Interviewer: Which surface does this binder cover? The target is a DUF86 domain-containing protein from Bacteroidales, possibly one domain of a longer chain, and the binder is a nanobody.
Target sequence: MRETAKDKGRLQHILSSIERVQEFTKGMSKEELVNDTLHLHATVYNVQIVGEAVYKLTKEFKESHTETPWRMIEKMRHILVHDYYQINLDILWIVINEDLPVLEEQIKKYISDFKE
Starting binder sequence: QVQLVETGGGLVQAGGSLRLSCAASGRGSSIYNMAWFRQAPGTEREFVALITFKGNTHYADSVKGRFVISRDNDKNMAYLQMNSLKSEDTAIYYCGAGVWVIGGVRVGAEDYAYWGQGTQVTVSS

Backbone model:
């Protein structure tokens, strides 16, 4: 119970990190991002934060919100922490442009469901 | 409920080409990401290629440059064009479908909710 009360803050951290990724990549093509080391590394860092914050969500919270593929997102954190200088840019681009927007909408809904 | 049906397998000589097709049907099938996996006797199921609903692709290193995945969202089809086939490409090829592609290099079979029955590809020397 005490740990589940911290899940709202973890969700807010996830949302902030998604928003930073969107800001850092706004108006960029895949080629532009690949060739801009500063934006690339900042983006990768925030994608890693998303995975880490998802890992820290309680099991109870994740089991009650099964529409989100928590295990797949957690794998992202694990892979990126271990192999981040070998990041596959095709997968990173898919995560940024396809997966994160869907996750963002889900996280916003989950945050709004918490009582203040 | 999504149903997947693979076609286009067969026998081909090394260096030859085949094109596999995966027809998706059922509720919500038009929005799924699609992937090809393969399994040779005595081995684990191996990722081959994926294509997202929006058309972004990723390939296993073993097939990169030889295989091309594509899709036709109007027909709810995914295709795998296999060129320069080698004997080690011999396997049953399975089409999988799912909503998410997350996790960097990890493209495990557990990330896909729906599967076809498979189609045999045999490459002879």
């Amino acid at each position: 119970m005490r740990e589940t009360a911290k899940d709202k803050g973890r969700l807010q951290h996830i949302l902030s990190s998604i928003e930073r990724v969107q800001e850092f990549t706004k108006g960029m093509s895949k080629e532009e991002l690949v060739n801009d080391t500063l934006h690339l590394h900042a983006t990768v860092y925030n994608v890693q934060i998303v995975g880490e914050a998802v890992y820290k969500l309680t099991k109870e919270f994740k089991e009650s919100h099964t529409e989100t593929p928590w295990r797949m997102i957690e794998k992202m954190r694990h892979i990126l922490v271990h192999d981040y200088y070998q990041i596959n840019l095709d997968i990173l681009w898919i995560v940024i442009n396809e997966d994160l927007p869907v996750l963002e909408e889900q996280i916003k809904k989950y945050i709004s469901d918490f009582k203040e | 409920q999504v149903q997947l049906v693979e076609t286009g397998g067969g026998l081909v000589q090394a260096g030859g080409s085949l094109r596999l097709s995966c027809a998706a049907s059922g509720r919500g099938s038009s929005i799924y990401n699609m992937a090809w996996f393969r399994q040779a006797p005595g081995t684990e199921r191996e990722f081959v290629a994926l294509i997202t609903f929006k058309g972004n692709t990723h390939y296993a290193d073993s097939v990169k440059g030889r295989f091309v995945i594509s899709r036709d969202n109007d027909k709810n089809m995914a295709y795998l064009q296999m060129n320069s086939l080698k004997s080690e490409d011999t396997a049953i090829y399975y089409c999988g479908a799912g909503v998410w592609v997350i996790g960097g290099v990890r493209v495990g079979a557990e990330d896909y909710a729906y599967w076809g029955q498979g189609t045999q590809v045999t490459v002879s020397s």

Designer: Mostly two target helices and the loops beside them. The middle is greasy, with Met72, Ile73, Met76, Ile79, Ile91 and Ile94, while Lys75, Glu98 and Asp99 put charges around it. In the starting design, the binder's Trp100, Val101, Ile102 and Val105, all in CDR3, lie on the greasy part. Glu110 and Asp111 form salt bridges with the target's Lys75, and Thr52 and Asn56 in CDR2 hydrogen-bond to its Glu98. Binder numbers simply count along the chain, not by an antibody scheme. The structures and the verdicts on binding are all computed, and no experiment stands behind them.

Interviewer: The first design combines F53W + E110V. What does that pair do to the binder's affinity for the target?

Designer: Phe53, in CDR2, has no steady contact with the target. Glu110, in CDR3, pairs its negative charge with the target's Lys75. The prediction is that the two mutations together lower affinity, so the starting design remains the current lead. Neither new side chain can be placed with confidence. A likely factor is that valine has no charge to offer Lys75, but the pair can't be separated.

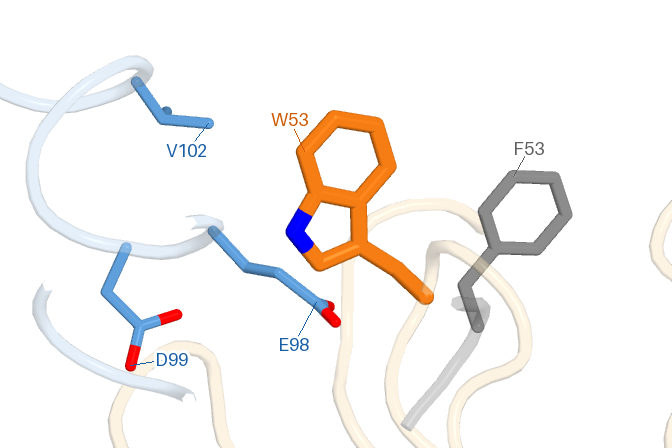
F53W in close-up, with the old side chain in gray, the new one in orange, and the target's Glu98, Asp99 and Val102 in blue. In every panel, a dashed line is a polar contact in that particular model; some don't hold up in repeat predictions, and the text doesn't count them.

Interviewer: Next is K54A + V105Y. Does it strengthen the binding of the binder to the target?

Designer: Lys54 in CDR2 lies against the target's Glu98, and Val105 in CDR3 rests on Ile79. No, binding is predicted to get weaker, and the lead stays as it was. The model gives no reliable position for Ala54 or Tyr105, so new contacts can't be read. Alanine does remove a positive charge that suits Glu98, which may be part of the loss.

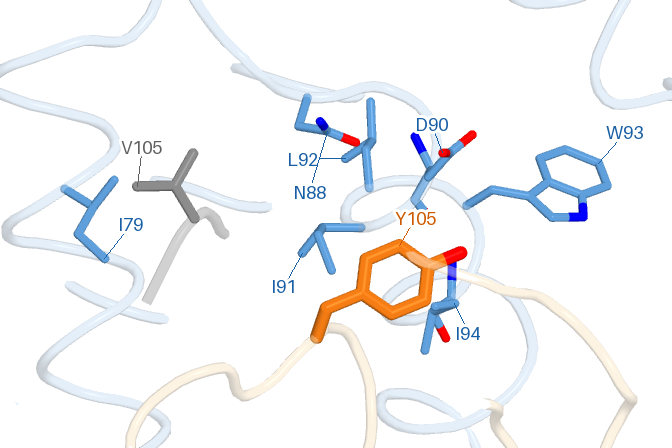
V105Y laid onto the earlier design's pose, near the target's Ile79, Asn88, Asp90, Ile91, Leu92, Trp93 and Ile94.

Interviewer: Now H58S + I102F. Would you be able to tell me whether it damages the interface between this binder and the target?

Designer: His58, in CDR2, touches the target's Asn88 and Ile91. Ile102, in CDR3, covers Met72, Ile73, Met76 and Asp99. No, the pair likely benefits binding, by the prediction, and this design becomes the current lead. Ser58 hydrogen-bonds to Asn88 and still touches Ile91. Phe102 now reaches Pro69, Met72, Ile73, Met76, Val95, Asp99, Leu100 and Leu103, and its backbone hydrogen-bonds to Asp99. The larger aromatic ring probably covers more of the greasy surface, though Ser58 may share the credit.

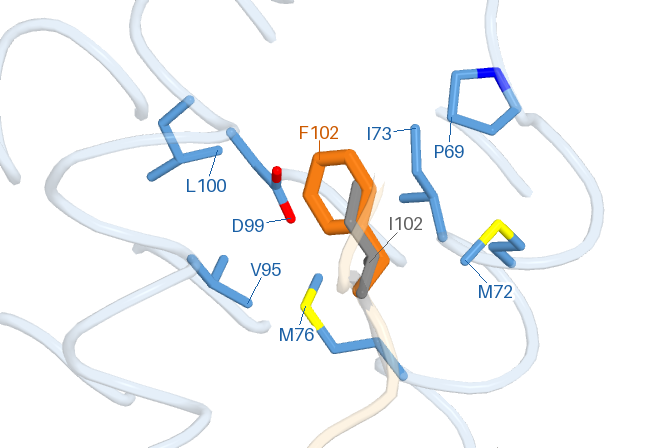
I102F in close-up, with the target's Pro69, Met72, Ile73, Met76, Val95, Asp99 and Leu100.

Interviewer: Take K54Y by itself. Would this variant outcompete the current lead for the target?

Designer: Lys54 still sits against the target's Glu98. Plausibly not: the variant is predicted to lose by a wide margin, and the lead is unchanged. Tyr54 has no trustworthy placement. Since this is a single mutation, the loss belongs to position 54, and the likeliest reason is that tyrosine gives up the positive charge beside Glu98.

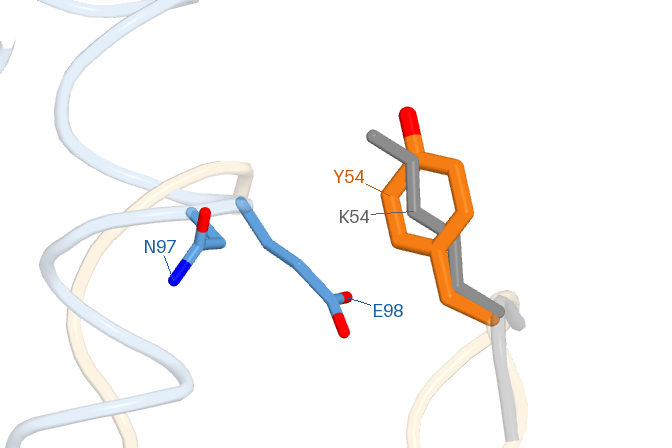
K54Y laid onto the earlier design's pose, beside the target's Asn97 and Glu98.

Interviewer: What does V101N + R106K do to affinity?

Designer: Val101 touches the target's Ile91 and Ile94, and its backbone hydrogen-bonds to Asp99. Arg106 only grazes Lys75. Together the mutations are predicted to raise affinity, and the design carrying both is the new lead. Asn101 keeps the backbone bond to Asp99 and adds one from its side chain, while still touching Ile94. Lys106 forms a salt bridge with the target's Asp83 and lies along Ile79 and Gln86. Elsewhere, Ser58 gains a hydrogen bond to Asp90, and the backbone of Val105 bonds to that of Asn88. The new polar and charged pairings probably help, but the gain can't be divided between the two mutations.

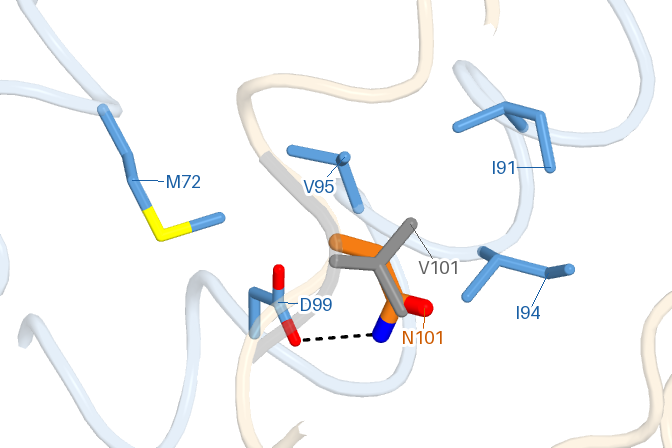
V101N in close-up, with the target's Met72, Ile91, Ile94, Val95 and Asp99.

Interviewer: Then N101V + F102L, which puts valine back at 101. Does it strengthen binding?

Designer: In the lead, Asn101 bonds to the target's Asp99 through both side chain and backbone, and Phe102 spans the greasy patch from Pro69 to Leu103. No, binding is predicted to weaken, so the lead holds its place. Val101 regains contact with Ile91 but loses the side-chain bond to Asp99. Leu102 keeps Pro69, Met72, Ile73 and Asp99, but no longer reaches Met76, Val95, Leu100 or Leu103. Trp100 and Val107 each pick up a contact, while Ser58 loses its bond to Asp90. Leucine's smaller side chain may simply cover less.

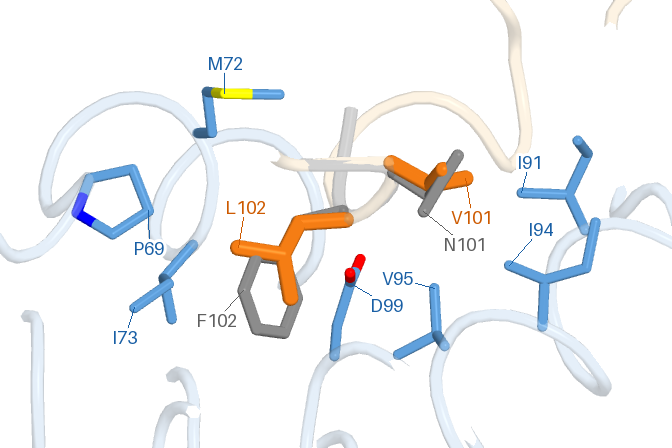
N101V and F102L in close-up, with the target's Pro69, Met72, Ile73, Ile91, Ile94, Val95 and Asp99.

Interviewer: On to CDR2 with T52L + K54R. Does this pair damage the interface?

Designer: Thr52 touches the target's Ile94 and hydrogen-bonds to Glu98, which Lys54 also lies against. Yes, binding likely suffers, and the predicted drop is large. The lead doesn't change. The whole binder shifts in the model. Arg54 finds plenty to touch, including Glu98, Pro101, Val102 and the backbone of Asn97, and Tyr32 and Trp100 gain hydrogen bonds to Asp99. Leu52, however, touches only Glu98, and Leu50, Asn56 and Ser58 each lose a contact. Leucine can't replace threonine's hydrogen bond to Glu98, which may matter here, but the shift blurs any single explanation.

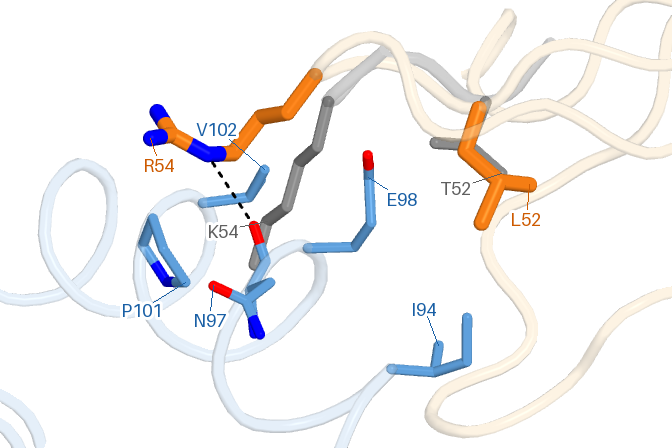
T52L and K54R, with the old binder laid onto the new pose, near the target's Ile94, Asn97, Glu98, Pro101 and Val102.

Interviewer: Would the N56E + F102Q variant outcompete the current lead?

Designer: Asn56 touches the target's Ile94 and hydrogen-bonds to Glu98, while Phe102 is the broad greasy contact. Plausibly it would lose, and by a lot, according to the prediction. The lead carries on. Neither Glu56 nor Gln102 settles into a position worth trusting. One likely problem is a negative charge placed near the target's own Glu98; another is a polar side chain where a greasy one was.

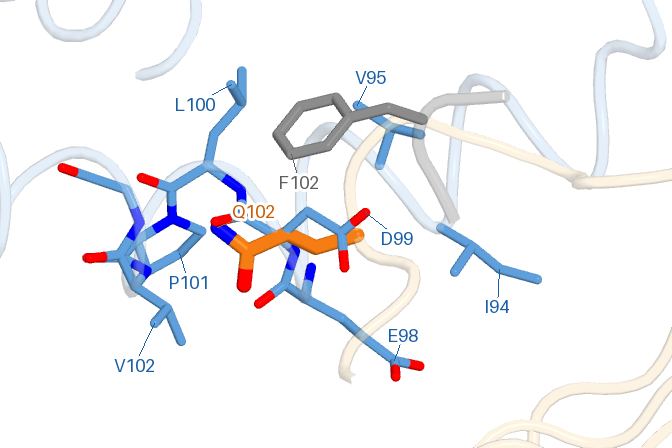
F102Q laid onto the earlier design's pose, near the target's Ile94, Val95, Glu98, Asp99, Leu100, Pro101, Val102 and Leu103.

Interviewer: And S58R + F102N, what does it do to affinity?

Designer: Ser58 hydrogen-bonds to the target's Asn88 and Asp90 and touches Ile91. Phe102 is as before. Affinity is predicted to fall sharply, and the lead stays put. Arg58 and Asn102 are both modelled too uncertainly to assign contacts. Asparagine is small and polar, so it's probably a poor substitute for phenylalanine on a greasy surface, but arginine's share of the loss is unknown.

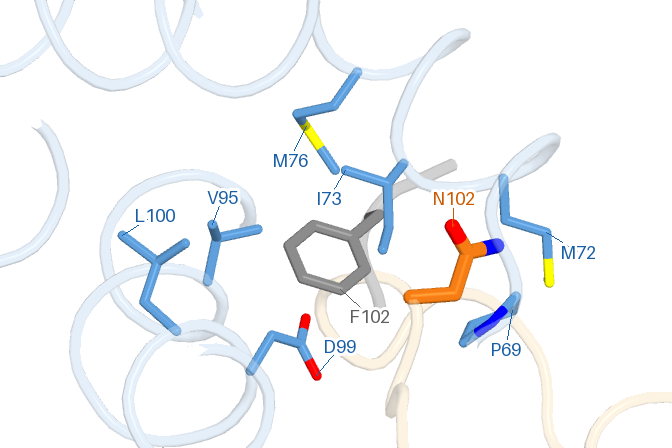
F102N in close-up, with the target's Pro69, Met72, Ile73, Met76, Val95, Asp99 and Leu100.

Interviewer: V105F comes alone. Does it strengthen binding?

Designer: Val105 touches the target's Met76, Ile79 and Ile91, and its backbone bonds to that of Asn88. Yes, the prediction is stronger binding, and V105F joins the lead. Phe105 reaches Met76, Ile79, Leu80, Ile87, Ile91, Leu92 and Val95. The backbone of Lys106 gains a hydrogen bond to Lys75. In exchange, the Asn88 backbone bond disappears, as do Leu50's contact with Ile91 and Ser58's bond to Asp90. The bigger greasy side chain likely more than pays for those losses, and here the credit does belong to one mutation.

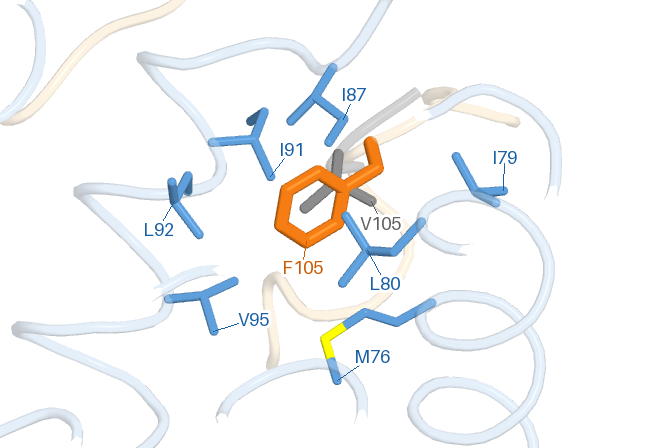
V105F in close-up, with the target's Met76, Ile79, Leu80, Ile87, Ile91, Leu92 and Val95.

Interviewer: F102V + F105Y changes both of those phenylalanines. Does it damage the interface?

Designer: Between them, Phe102 and Phe105 cover most of the target's greasy surface. Yes, binding likely suffers badly in the prediction, and the lead keeps both rings. Val102 merely grazes Met72, Ile91 and Asp99. Tyr105 touches just Ile79 and Asp83, and Lys106 loses its contacts with Lys75 and Ile79. The lost greasy coverage is the probable reason, with no way to say which position costs more.

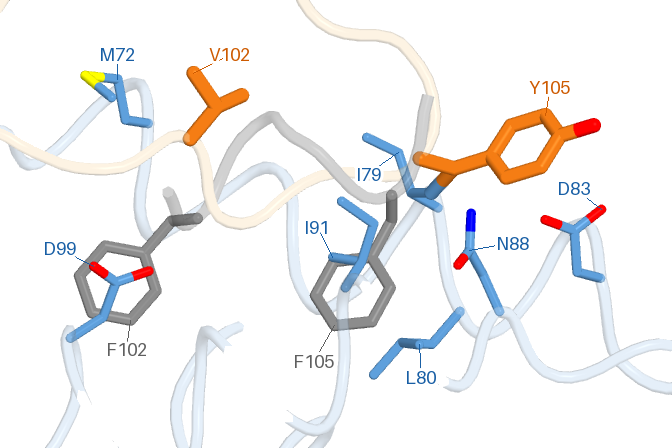
F102V and F105Y in close-up, with the target's Met72, Ile79, Leu80, Asp83, Asn88, Ile91 and Asp99.

Interviewer: Would S58N, on its own, outcompete the current lead?

Designer: Ser58 now holds a hydrogen bond to the target's Asn88. Plausibly it would lose; the prediction favors the lead, which stays. Yet Asn58 keeps that bond and adds contact with Ile91, so the contacts don't explain the result. Perhaps the larger side chain fits less comfortably, but that is only a guess.

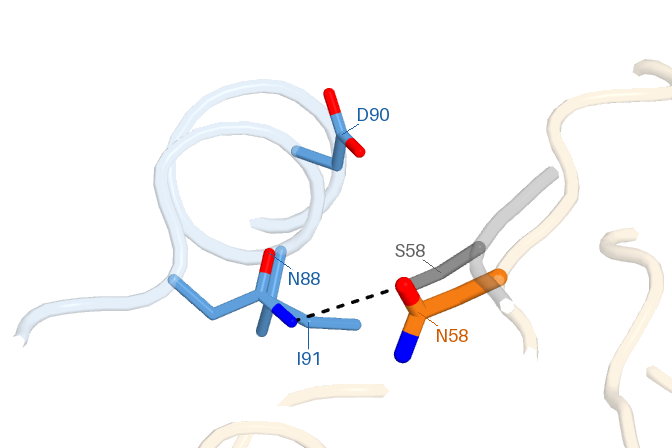
S58N in close-up, with the target's Asn88, Asp90 and Ile91.

Interviewer: What does S58H + F102I do to affinity?

Designer: This restores the starting residues at both positions, replacing Ser58 with its bond to Asn88 and Phe102 with its wide greasy contact. Affinity is predicted to drop a great deal, and the lead is unaffected. His58 still bonds to Asn88 and touches Ile91. Ile102 keeps Met72, Ile73, Met76, Val95 and Asp99, but loses Pro69, Leu100 and Leu103, and Lys106 lets go of Lys75 and Ile79. Isoleucine is greasy but smaller than phenylalanine, which may account for part of the loss.

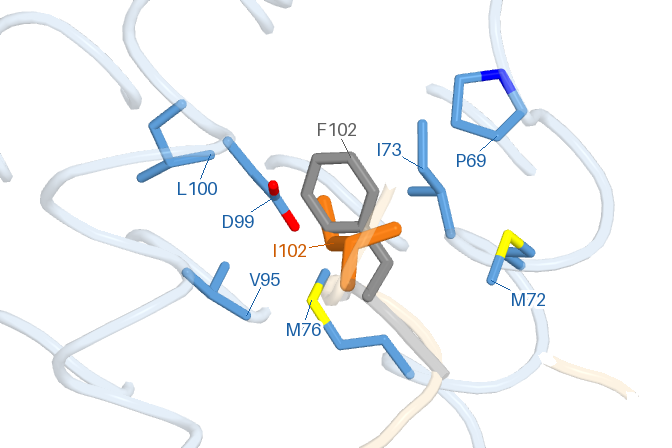
F102I in close-up, with the target's Pro69, Met72, Ile73, Met76, Val95, Asp99 and Leu100.

Interviewer: Now T57R + S58Q. Does it strengthen binding?

Designer: Thr57 only brushes the target's Asp90 and Ile94, and Ser58 bonds to Asn88. No, binding is predicted to become much weaker, and the lead survives. Neither Arg57 nor Gln58 can be located reliably. Both are far larger than what they replace, so crowding is possible, though no contacts are available to confirm it.

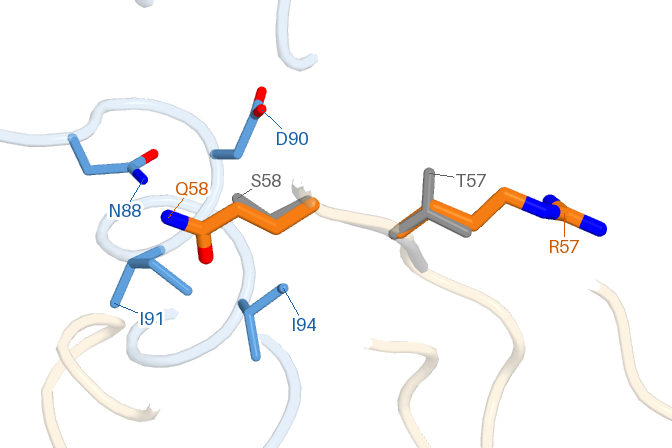
T57R and S58Q laid onto the earlier design's pose, near the target's Asn88, Asp90, Ile91 and Ile94.

Interviewer: S58H returns, this time with F102S. Does the pair damage the interface?

Designer: The same two contacts are at stake: Ser58 with the target's Asn88, and Phe102 across the greasy patch. Yes, binding likely suffers, with a large predicted loss, and the lead remains. The model can't settle where His58 or Ser102 goes. Serine is tiny and polar, so it probably leaves much of the greasy surface uncovered.

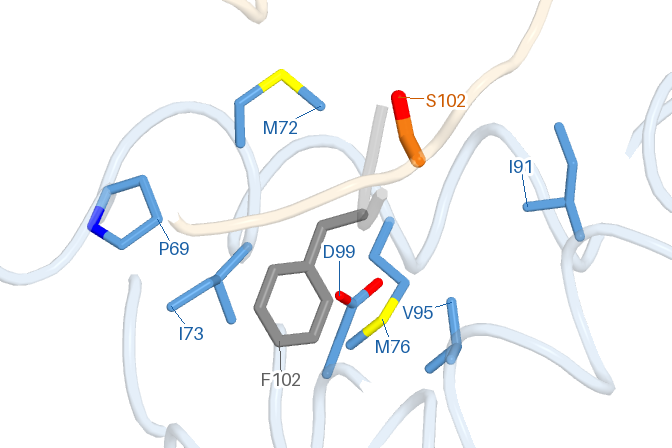
F102S in close-up, with the target's Pro69, Met72, Ile73, Met76, Ile91, Val95 and Asp99.

Interviewer: Would T52S + F53R outcompete the current lead?

Designer: Thr52 touches the target's Ile94 and Glu98 and hydrogen-bonds to Glu98; Phe53 barely meets Glu98. Plausibly it would, and this predicted improvement becomes the lead. Ser52 keeps Ile94 and the bond to Glu98. The backbones of Arg53 and Lys54 both hydrogen-bond to Glu98, and Leu50 touches Ile91 again. Arginine's positive charge probably suits the neighborhood of Glu98, but the two mutations can't be judged apart.

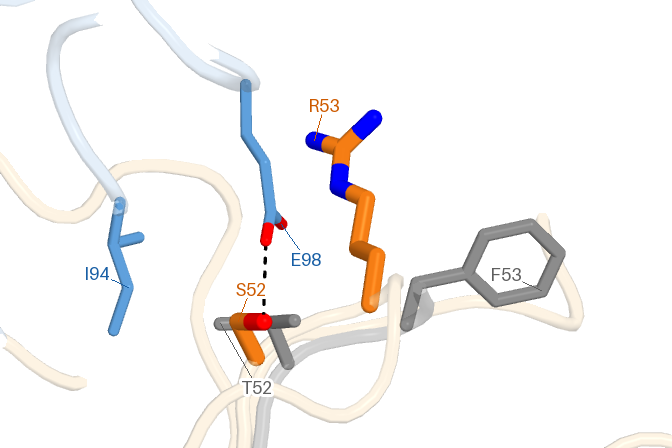
T52S and F53R in close-up, with the target's Ile94 and Glu98.

Interviewer: Which design is best overall, then?

Designer: This last lead, which carries T52S, F53R, H58S, V101N, I102F, V105F and R106K. It's predicted to bind far better than the starting design, and its modelled interface is confident.
Final binder sequence: QVQLVETGGGLVQAGGSLRLSCAASGRGSSIYNMAWFRQAPGTEREFVALISRKGNTSYADSVKGRFVISRDNDKNMAYLQMNSLKSEDTAIYYCGAGVWNFGGFKVGAEDYAYWGQGTQVTVSS

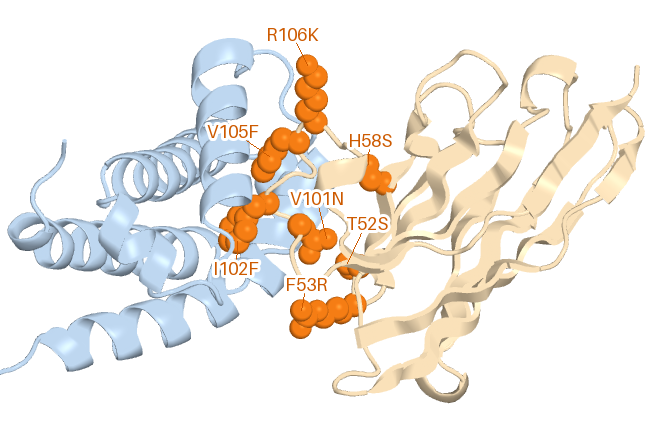
The whole final complex, with the target in pale blue, the binder in pale orange, and the side chains that differ from the start as orange spheres.

Interviewer: What does this target want from a binder?

Designer: The predictions favor large aromatic, greasy side chains at 102 and 105, over the target's Met72, Met76, Ile79 and Val95. At 102, leucine, isoleucine, valine, glutamine, asparagine and serine all lose to phenylalanine, though always alongside another mutation. At 105, phenylalanine beats valine on its own, while tyrosine loses twice in company, so a polar hydroxyl there looks unwise.

Around Glu98, they favor lysine at 54, where tyrosine alone is costly, and a small hydroxyl residue at 52. Arginine at 53 looks promising, but it is tested only with T52S. Asn56 is worth keeping, and adding a negative charge there is best avoided. Asn101 suits Asp99 and Lys106 can serve Asp83 or Ile79, although their gains arrive together.

At 58, stay small: serine is favored, and asparagine loses even alone. Histidine, arginine and glutamine lose only in pairs. Keep the acids at 110 and 111 facing Lys75; losing Glu110 coincides with weaker predicted binding, while Asp111 is never changed. Trp100 is also never changed, so its broad contact is a reason to keep it, not proof that it's essential.